User: The target is an ester cyclase from Ktedonobacter.

Target sequence: MVIHDAATLVRTLYSLYNAHQTDADWLDKISMLVSENCEALNASTGHICRGKEGFKQCLLNWSIAFPESSNEITNVVATNDQAAVEFISRGTHSGVLHTLKGDIQPTNRKIELRCCDVYRISNNEIVTQHSYYDALGLREQLGLTPARQGQRGESPQQE

Starting minibinder: MELTPEQKKRRAYRKKVRIMKKFLKKELEALLEEKRAGDNSEELREQIESVKSSLEYLEKQDN

In silico complex, binder last:
Amino acid sequence: MVIHDAATLVRTLYSLYNAHQTDADWLDKISMLVSENCEALNASTGHICRGKEGFKQCLLNWSIAFPESSNEITNVVATNDQAAVEFISRGTHSGVLHTLKGDIQPTNRKIELRCCDVYRISNNEIVTQHSYYDALGLREQLGLTPARQGQRGESPQQE
Amino acid sequence: MELTPEQKKRRAYRKKVRIMKKFLKKELEALLEEKRAGDNSEELREQIESVKSSLEYLEKQDN
Repeated sequence: MVIHDAATLVRTLYSLYNAHQTDADWLDKISMLVSENCEALNASTGHICRGKEGFKQCLLNWSIAFPESSNEITNVVATNDQAAVEFISRGTHSGVLHTLKGDIQPTNRKIELRCCDVYRISNNEIVTQHSYYDALGLREQLGLTPARQGQRGESPQQE
Repeated sequence: MELTPEQKKRRAYRKKVRIMKKFLKKELEALLEEKRAGDNSEELREQIESVKSSLEYLEKQDN
């Protein structure tokens, strides 16, 4: 007999993440929701965190870059074995953010980032996570977008 | 023993840093092994530099 466990599982995941400042065991609890063969893809960068250990490492990376971060669910759509979670990720960028293109040093800026994660679930464990977010919006909120030449001065002469 | 909210946050952050340092040290060793096995790609070199930079940052957090 199968119940819609996918929605409950992902809501539990976000609740555990949101306890990262106060529950010393939050990562171990999250790892119990994740398959040994899990693949977590960041769709903006192409980076894949693999297995329970990789999944934990990726959550640590974010929670260290944003030590007071939270992920507020705004919508959950689920089937028996899939869930899409829309959420707002909030925090202050007070730690180093590790990316494939290098580290982003703390900017101390606050973010409010609209995100969507899509999950596949098997045997009551997450087997894939695909994370989607506005990467340009993140860079803009952190003050890292390149200056447009016309906005900061005259464009080069076209001669 | 009852910790203040600030003491709980500091303890939780220190634990995150400790665990992350362990992950990064393992990752660095695996990347160096790939390099020793003959991978001279620019991508591998950039990955090694990135992991070293993250470790350096986290070591400063203990200071």

All structures and effects here are computed predictions, assessed at the binding interface, rather than measurements.

The first step is K16R+F23M+S53P. Binder K16 hydrogen-bonds to target H20 and S63 beside W26, L60 and I64; F23 rests on target E53, Q57 and L60; S53 hydrogen-bonds to target D103. What happens?

Model: Predicted binding is essentially unchanged, so the start remains the running best. R16 adds backbone hydrogen bonds to target H20 and P67, but M23 leaves L60 and P53 loses the D103 bond. Gains and losses may cancel.

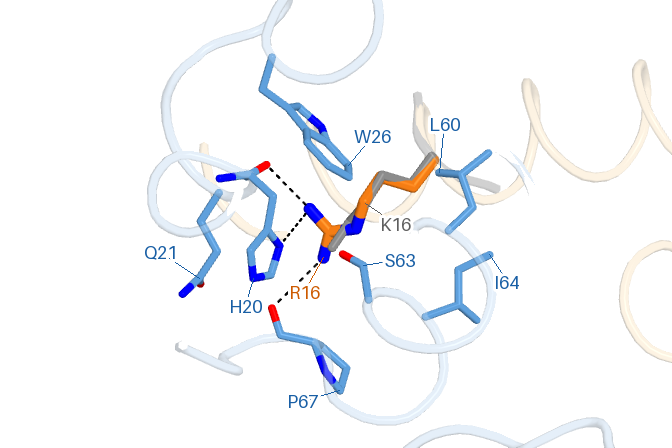
K16R near target H20, S63 and P67, with the old side chain gray, the new orange and target residues blue. Here and below, any dashes link polar atoms that lie close in one sampled model; some don't hold up in repeat predictions, and the text doesn't count them.

User: What about K16F+L24F+S53V? Besides those K16 and S53 contacts, binder L24 grazes target Q57.

Model: This is far less likely to bind, by the model, which cannot place it reliably. Losing the side-chain hydrogen bonds at 16 and 53 may contribute.

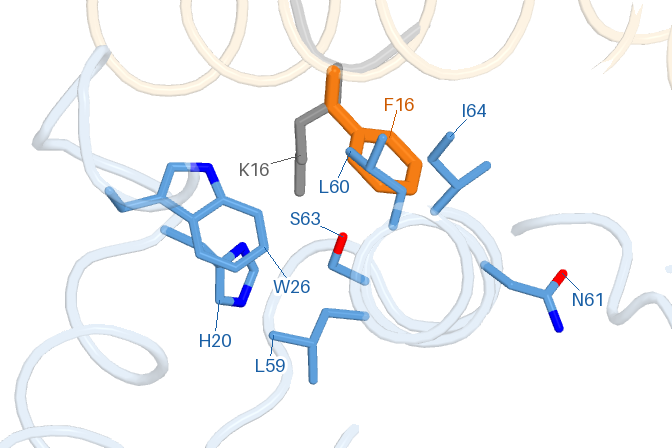
K16F overlaid on the earlier pose, near target H20, W26 and L60.

User: And Y13H? The tyrosine, on the binder's first helix, lies against target I64 and P67.

Model: It is expected to reduce affinity. H13 makes no lasting contact, and binder K9 and A12 slip off target Q21. The smaller, more polar ring probably covers this nonpolar patch poorly.

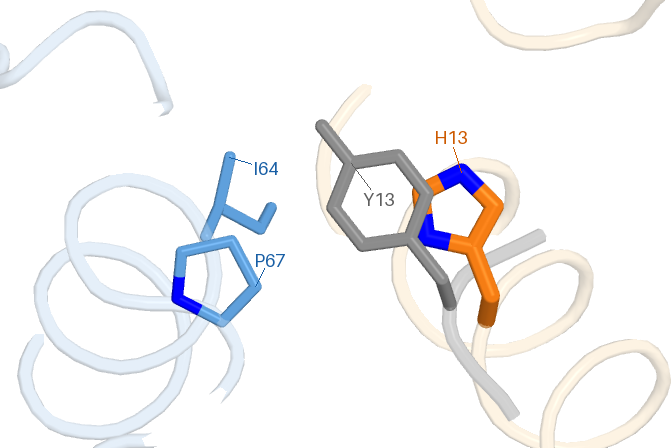
Y13H beside target I64 and P67.

User: Next is A12L+K16H+S53Y. A12 touches target Q21, while K16 bonds to H20 and S63, and S53 to D103.

Model: The predicted effect is negative. L12 extends to target T22 and A24, but H16 trades its hydrogen bonds for one to W26, and Y53 only brushes D103 and Q105. The lost polar contacts may outweigh the added packing.

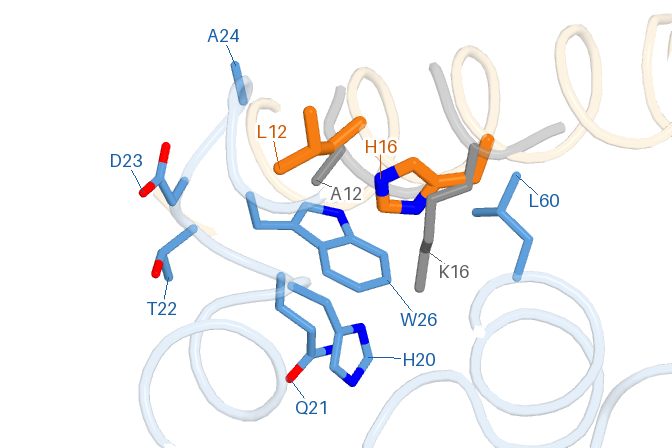
K16H and A12L near target H20, Q21, T22 and W26.

User: How does K9N+K16F+I19F fare? K9 touches target Q21 and forms a salt bridge with E68; K16 and I19 both meet target L60.

Model: Predicted binding is greatly reduced, with no dependable pose. Both variants containing K16F fare this way, suggesting that a rigid, nonpolar ring suits the site poorly, though neither isolates it.

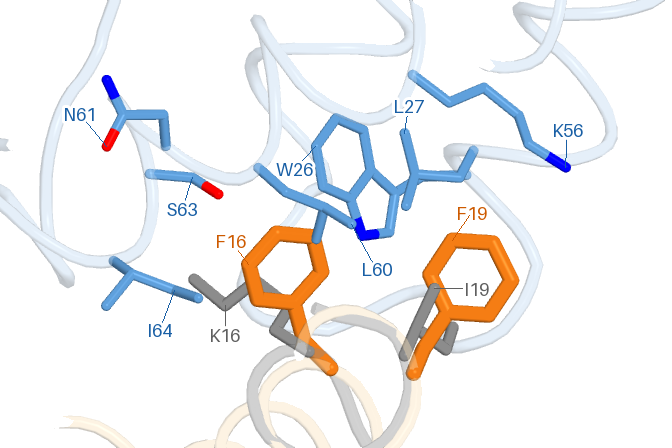
K16F and I19F overlaid on the earlier pose, near target W26 and L60.

User: What does E27P do? Binder E27 hydrogen-bonds to target Q57.

Model: It is predicted to diminish binding sharply, and the complex becomes uncertain. Proline cannot supply that bond and, lacking a backbone NH, probably distorts the first helix.

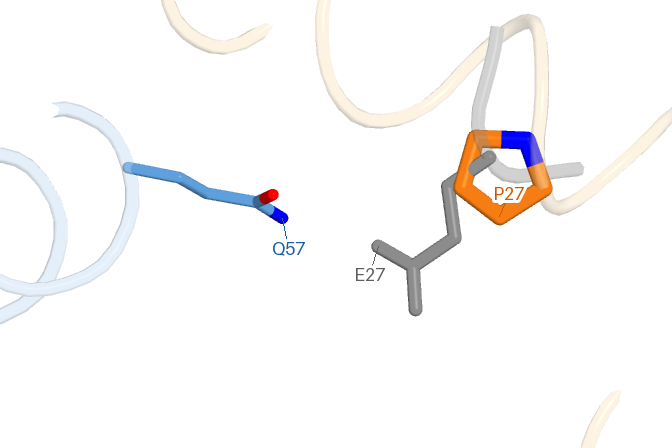
E27P beside target Q57.

User: And A12Q+Y13F+S54G? A12 meets target Q21, Y13 covers I64 and P67, and S54, on the second helix, hydrogen-bonds to target H98 and D103.

Model: The predicted effect is strongly negative, without a trustworthy pose. Glycine removes the serine hydroxyl and may loosen the helix, but the other mutations could matter too.

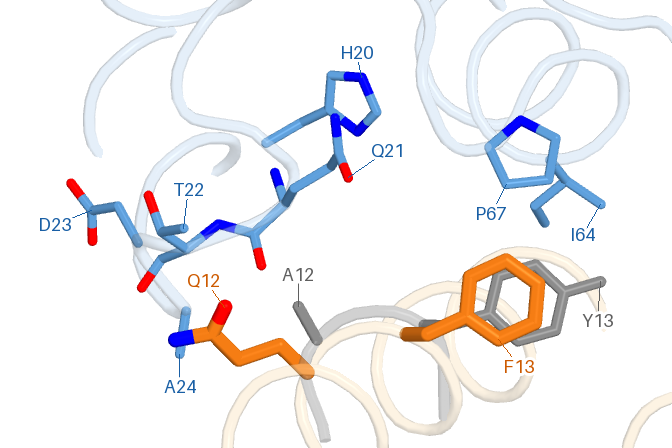
Y13F and A12Q overlaid on the earlier pose, near target Q21, I64 and P67.

User: What about E27D, at the residue bonded to target Q57?

Model: This is expected to enhance affinity and becomes the running best. D27 keeps the same hydrogen bond, so the contacts do not explain the gain. A shorter side chain may hold the carboxylate more steadily.

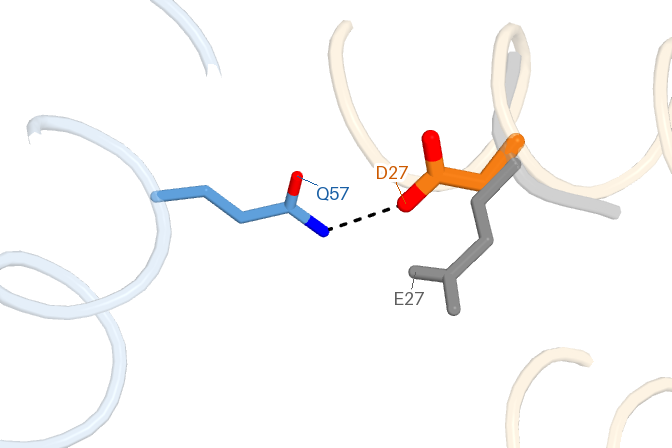
E27D beside target Q57.

User: Next is Y13V+F23T+D27T. Y13 covers target I64 and P67, F23 spans E53, K56, Q57 and L60, and D27 bonds to Q57.

Model: The model finds this much less likely to bind and settles on no clear arrangement. Small, beta-branched residues replace both rings and the carboxylate, plausibly costing packing and helix stability.

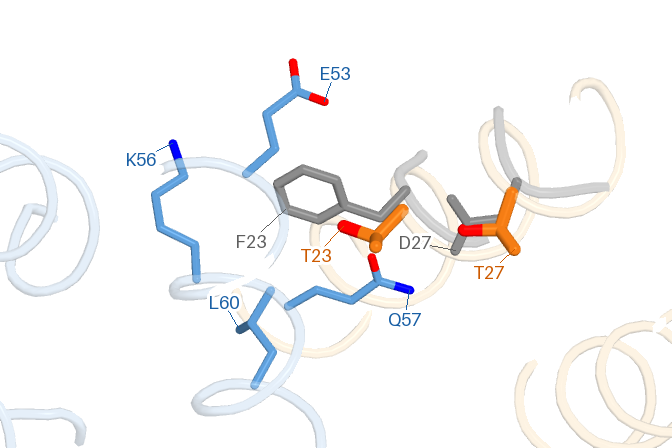
F23T and D27T overlaid on the earlier pose, near target K56, Q57 and L60.

User: And K15Y+S50R+S54V? K15 bonds to target A24's backbone and pairs with D25, S50 skims target T99 and D103, and S54 bonds to H98.

Model: Predicted binding is heavily reduced. R50 gains a backbone hydrogen bond to target L100, but Y15 only grazes A24 and V54 touches H98 without bonding. The lost salt bridge and hydrogen bonds likely dominate.

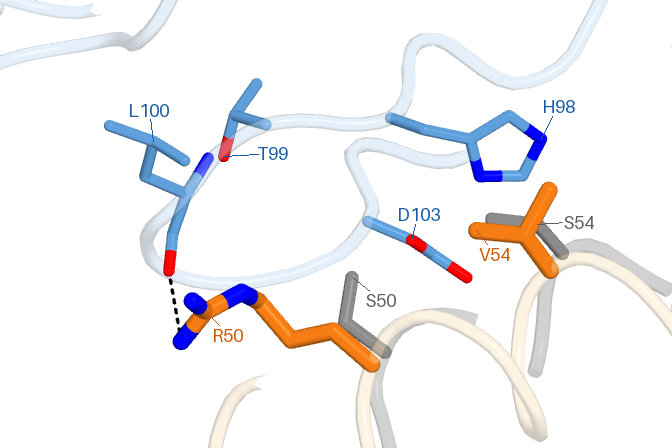
S54V and S50R near target H98, T99, L100 and D103.

User: How about E46M+V51T+Y57W, on the second helix? E46 and V51 have no persistent partners, and Y57 touches target V96.

Model: It is predicted to boost binding, and all three carry forward. W57 spreads over target G95, V96 and P106, M46 meets K101, and T51 brushes H98. Binder S50 gains bonds to H98 and D103, though Y13 leaves I64. The broad indole plausibly suits this nonpolar surface, but its share is not isolated.

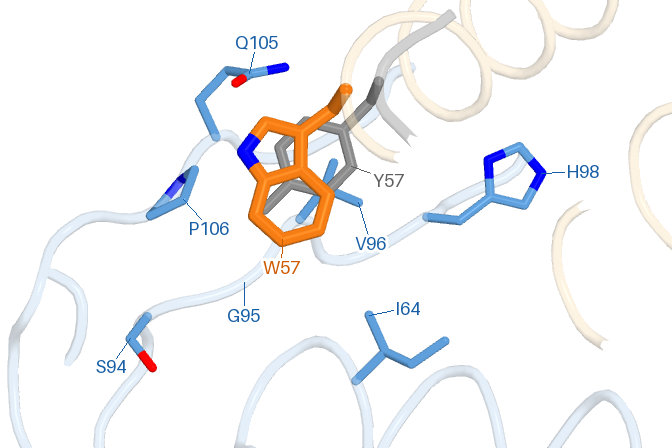
Y57W near target G95, V96 and P106.

User: Then K16R+I19L+D62P? K16 bonds to target H20 and S63, I19 rests on L60, and D62, in the binder's tail, has no regular partner.

Model: Predicted binding is improved, making this the running best. R16 bonds to target S63 and the backbones of H20 and P67, L19 keeps L60, and P62 stays clear. Arginine's extra hydrogen-bond donors may help, but K16R also appeared in the neutral first step, so credit is uncertain.

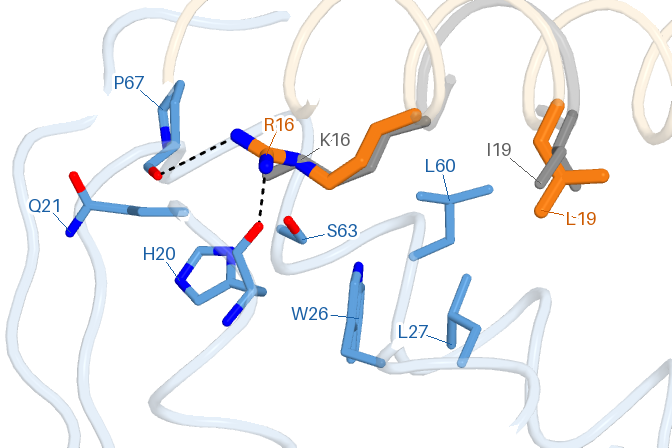
K16R and I19L near target H20, W26, L60, S63 and P67.

User: What does S50A do? S50 now bonds to target H98 and T99's backbone and touches G102.

Model: The predicted effect is neutral, and the running best stays. A50 keeps only G102, suggesting that those hydrogen bonds add little.

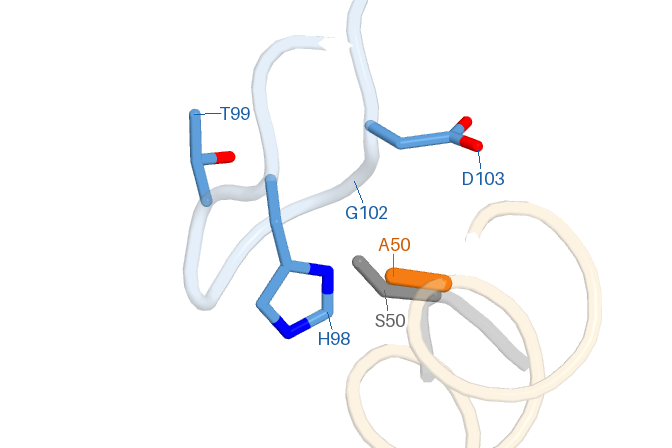
S50A near target H98, T99 and G102.

User: And R16N+R36A+S54M? R16 bonds to target H20, S63 and P67, R36 has no stable contact, and S54 bonds to target H98 and D103.

Model: This is expected to reduce affinity. N16 bonds to target W26 instead and still touches L60, while A36 remains free. M54 lies against V96 and H98 without hydrogen bonds, and binder S53 loses its D103 bond. Either set of lost bonds could be responsible.

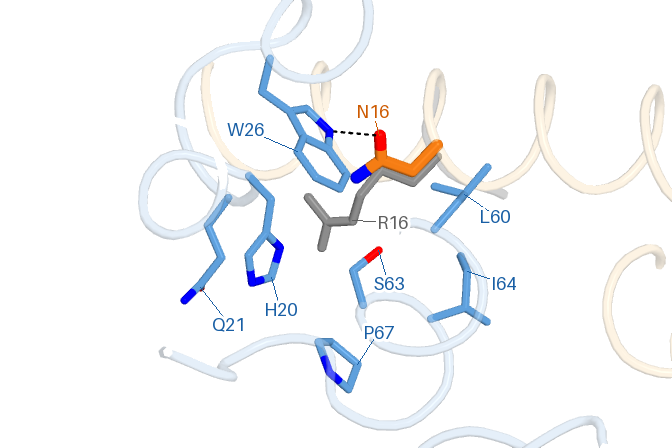
R16N near target H20, W26, L60 and S63.

User: What about Y13F+F23A+D27M? Y13 touches target P67, F23 covers E53, Q57 and L60, and D27 bonds to Q57.

Model: It is predicted to diminish binding severely, and the binder shifts. F13 loses contact, A23 retains only L60, and M27 meets K56 and Q57 without a hydrogen bond. Binder K15 also leaves target A24. The first helix probably has too little left to hold it in position.

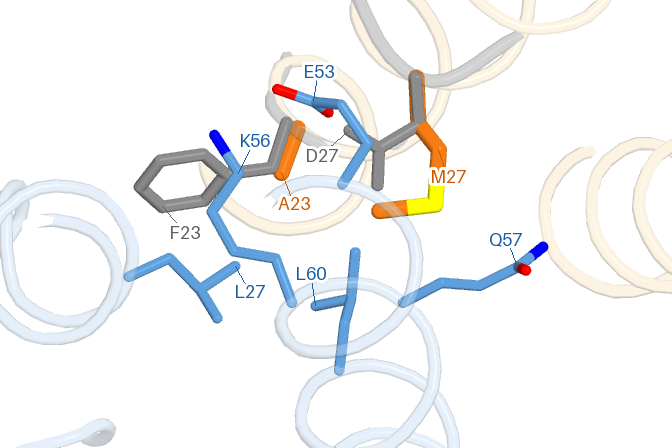
F23A and D27M near target K56, Q57 and L60, with the old binder overlaid on the new pose.

User: And S53N, where the serine bonds to target D103?

Model: Predicted binding is about the same, so it is not kept. N53 preserves the bond and adds packing, perhaps offsetting the loss of binder S54's backbone bond to D103.

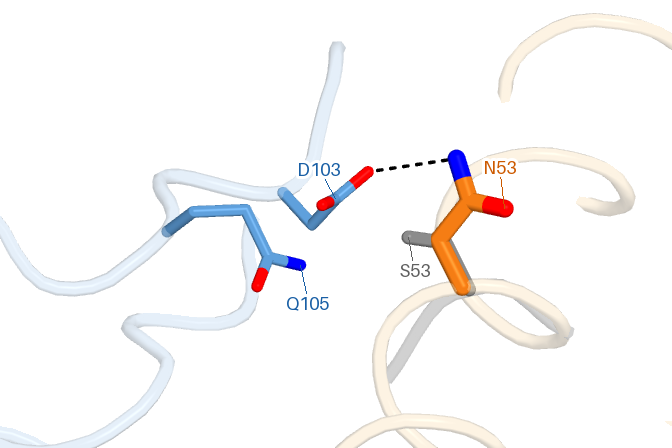
S53N beside target D103 and Q105.

User: How does R16N+M46I+S50A fare? R16 bonds to target H20, S63 and P67, M46 touches K101, and S50 bonds to H98 and T99.

Model: The predicted effect is negligible, leaving the running best in place. N16 again bonds to target W26 and touches L60, I46 keeps K101, and A50 keeps G102. Asparagine thus seems tolerable, which points toward S54M, or possibly R36A, for the earlier loss with R16N.

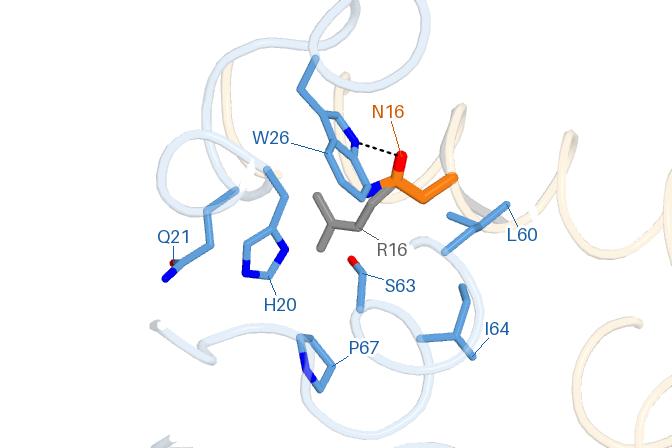
R16N near target W26, L60, S63 and P67.

User: Which design comes out best, and what does this target want?

Model: The best carries K16R+I19L+D27 in the first helix, the last from E27D, together with E46M+V51T+Y57W+D62P. It is far more likely to bind than the start, by the model, with a confidently predicted interface.

Final sequence: MELTPEQKKRRAYRKRVRLMKKFLKKDLEALLEEKRAGDNSEELRMQIESTKSSLEWLEKQPN

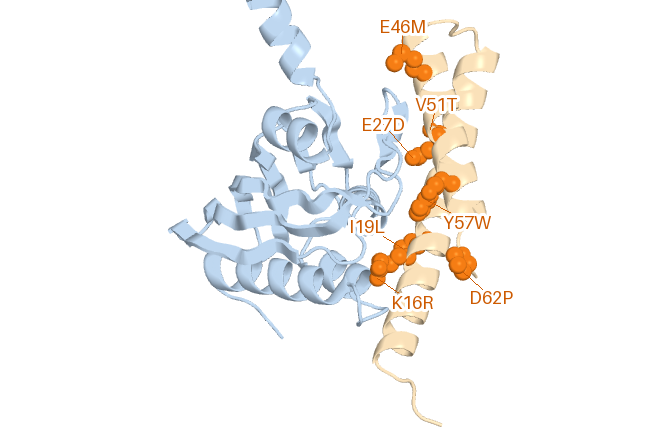
The final complex, with the target pale blue, the binder pale orange and side chains that differ from the start as orange spheres.

The predictions favor two helices combining nonpolar packing with well-placed hydrogen bonds. On the binder's first helix, they favor tyrosine at 13 against target P67, lysine at 15 beside D25, and nonpolar residues at 19, 20 and 23 around target L60. Position 16 suits a hydrogen-bond donor that also packs against W26 and L60, with arginine in the best design and asparagine tolerated. The clearest isolated gain is aspartate at 27, facing target Q57.

On the second helix, they favor serine at 54 for target H98 and D103, serine or asparagine at 53 for D103, and tryptophan at 57 over G95, V96 and P106. Positions 46 and 50 appear more forgiving, accepting methionine or isoleucine and serine or alanine, respectively.

They disfavor proline at 27 and histidine at 13. On the weaker evidence of combined mutations, they also discourage other replacements of Y13, rings at 16, small residues at 23, and removing the polar groups of K15 or S54.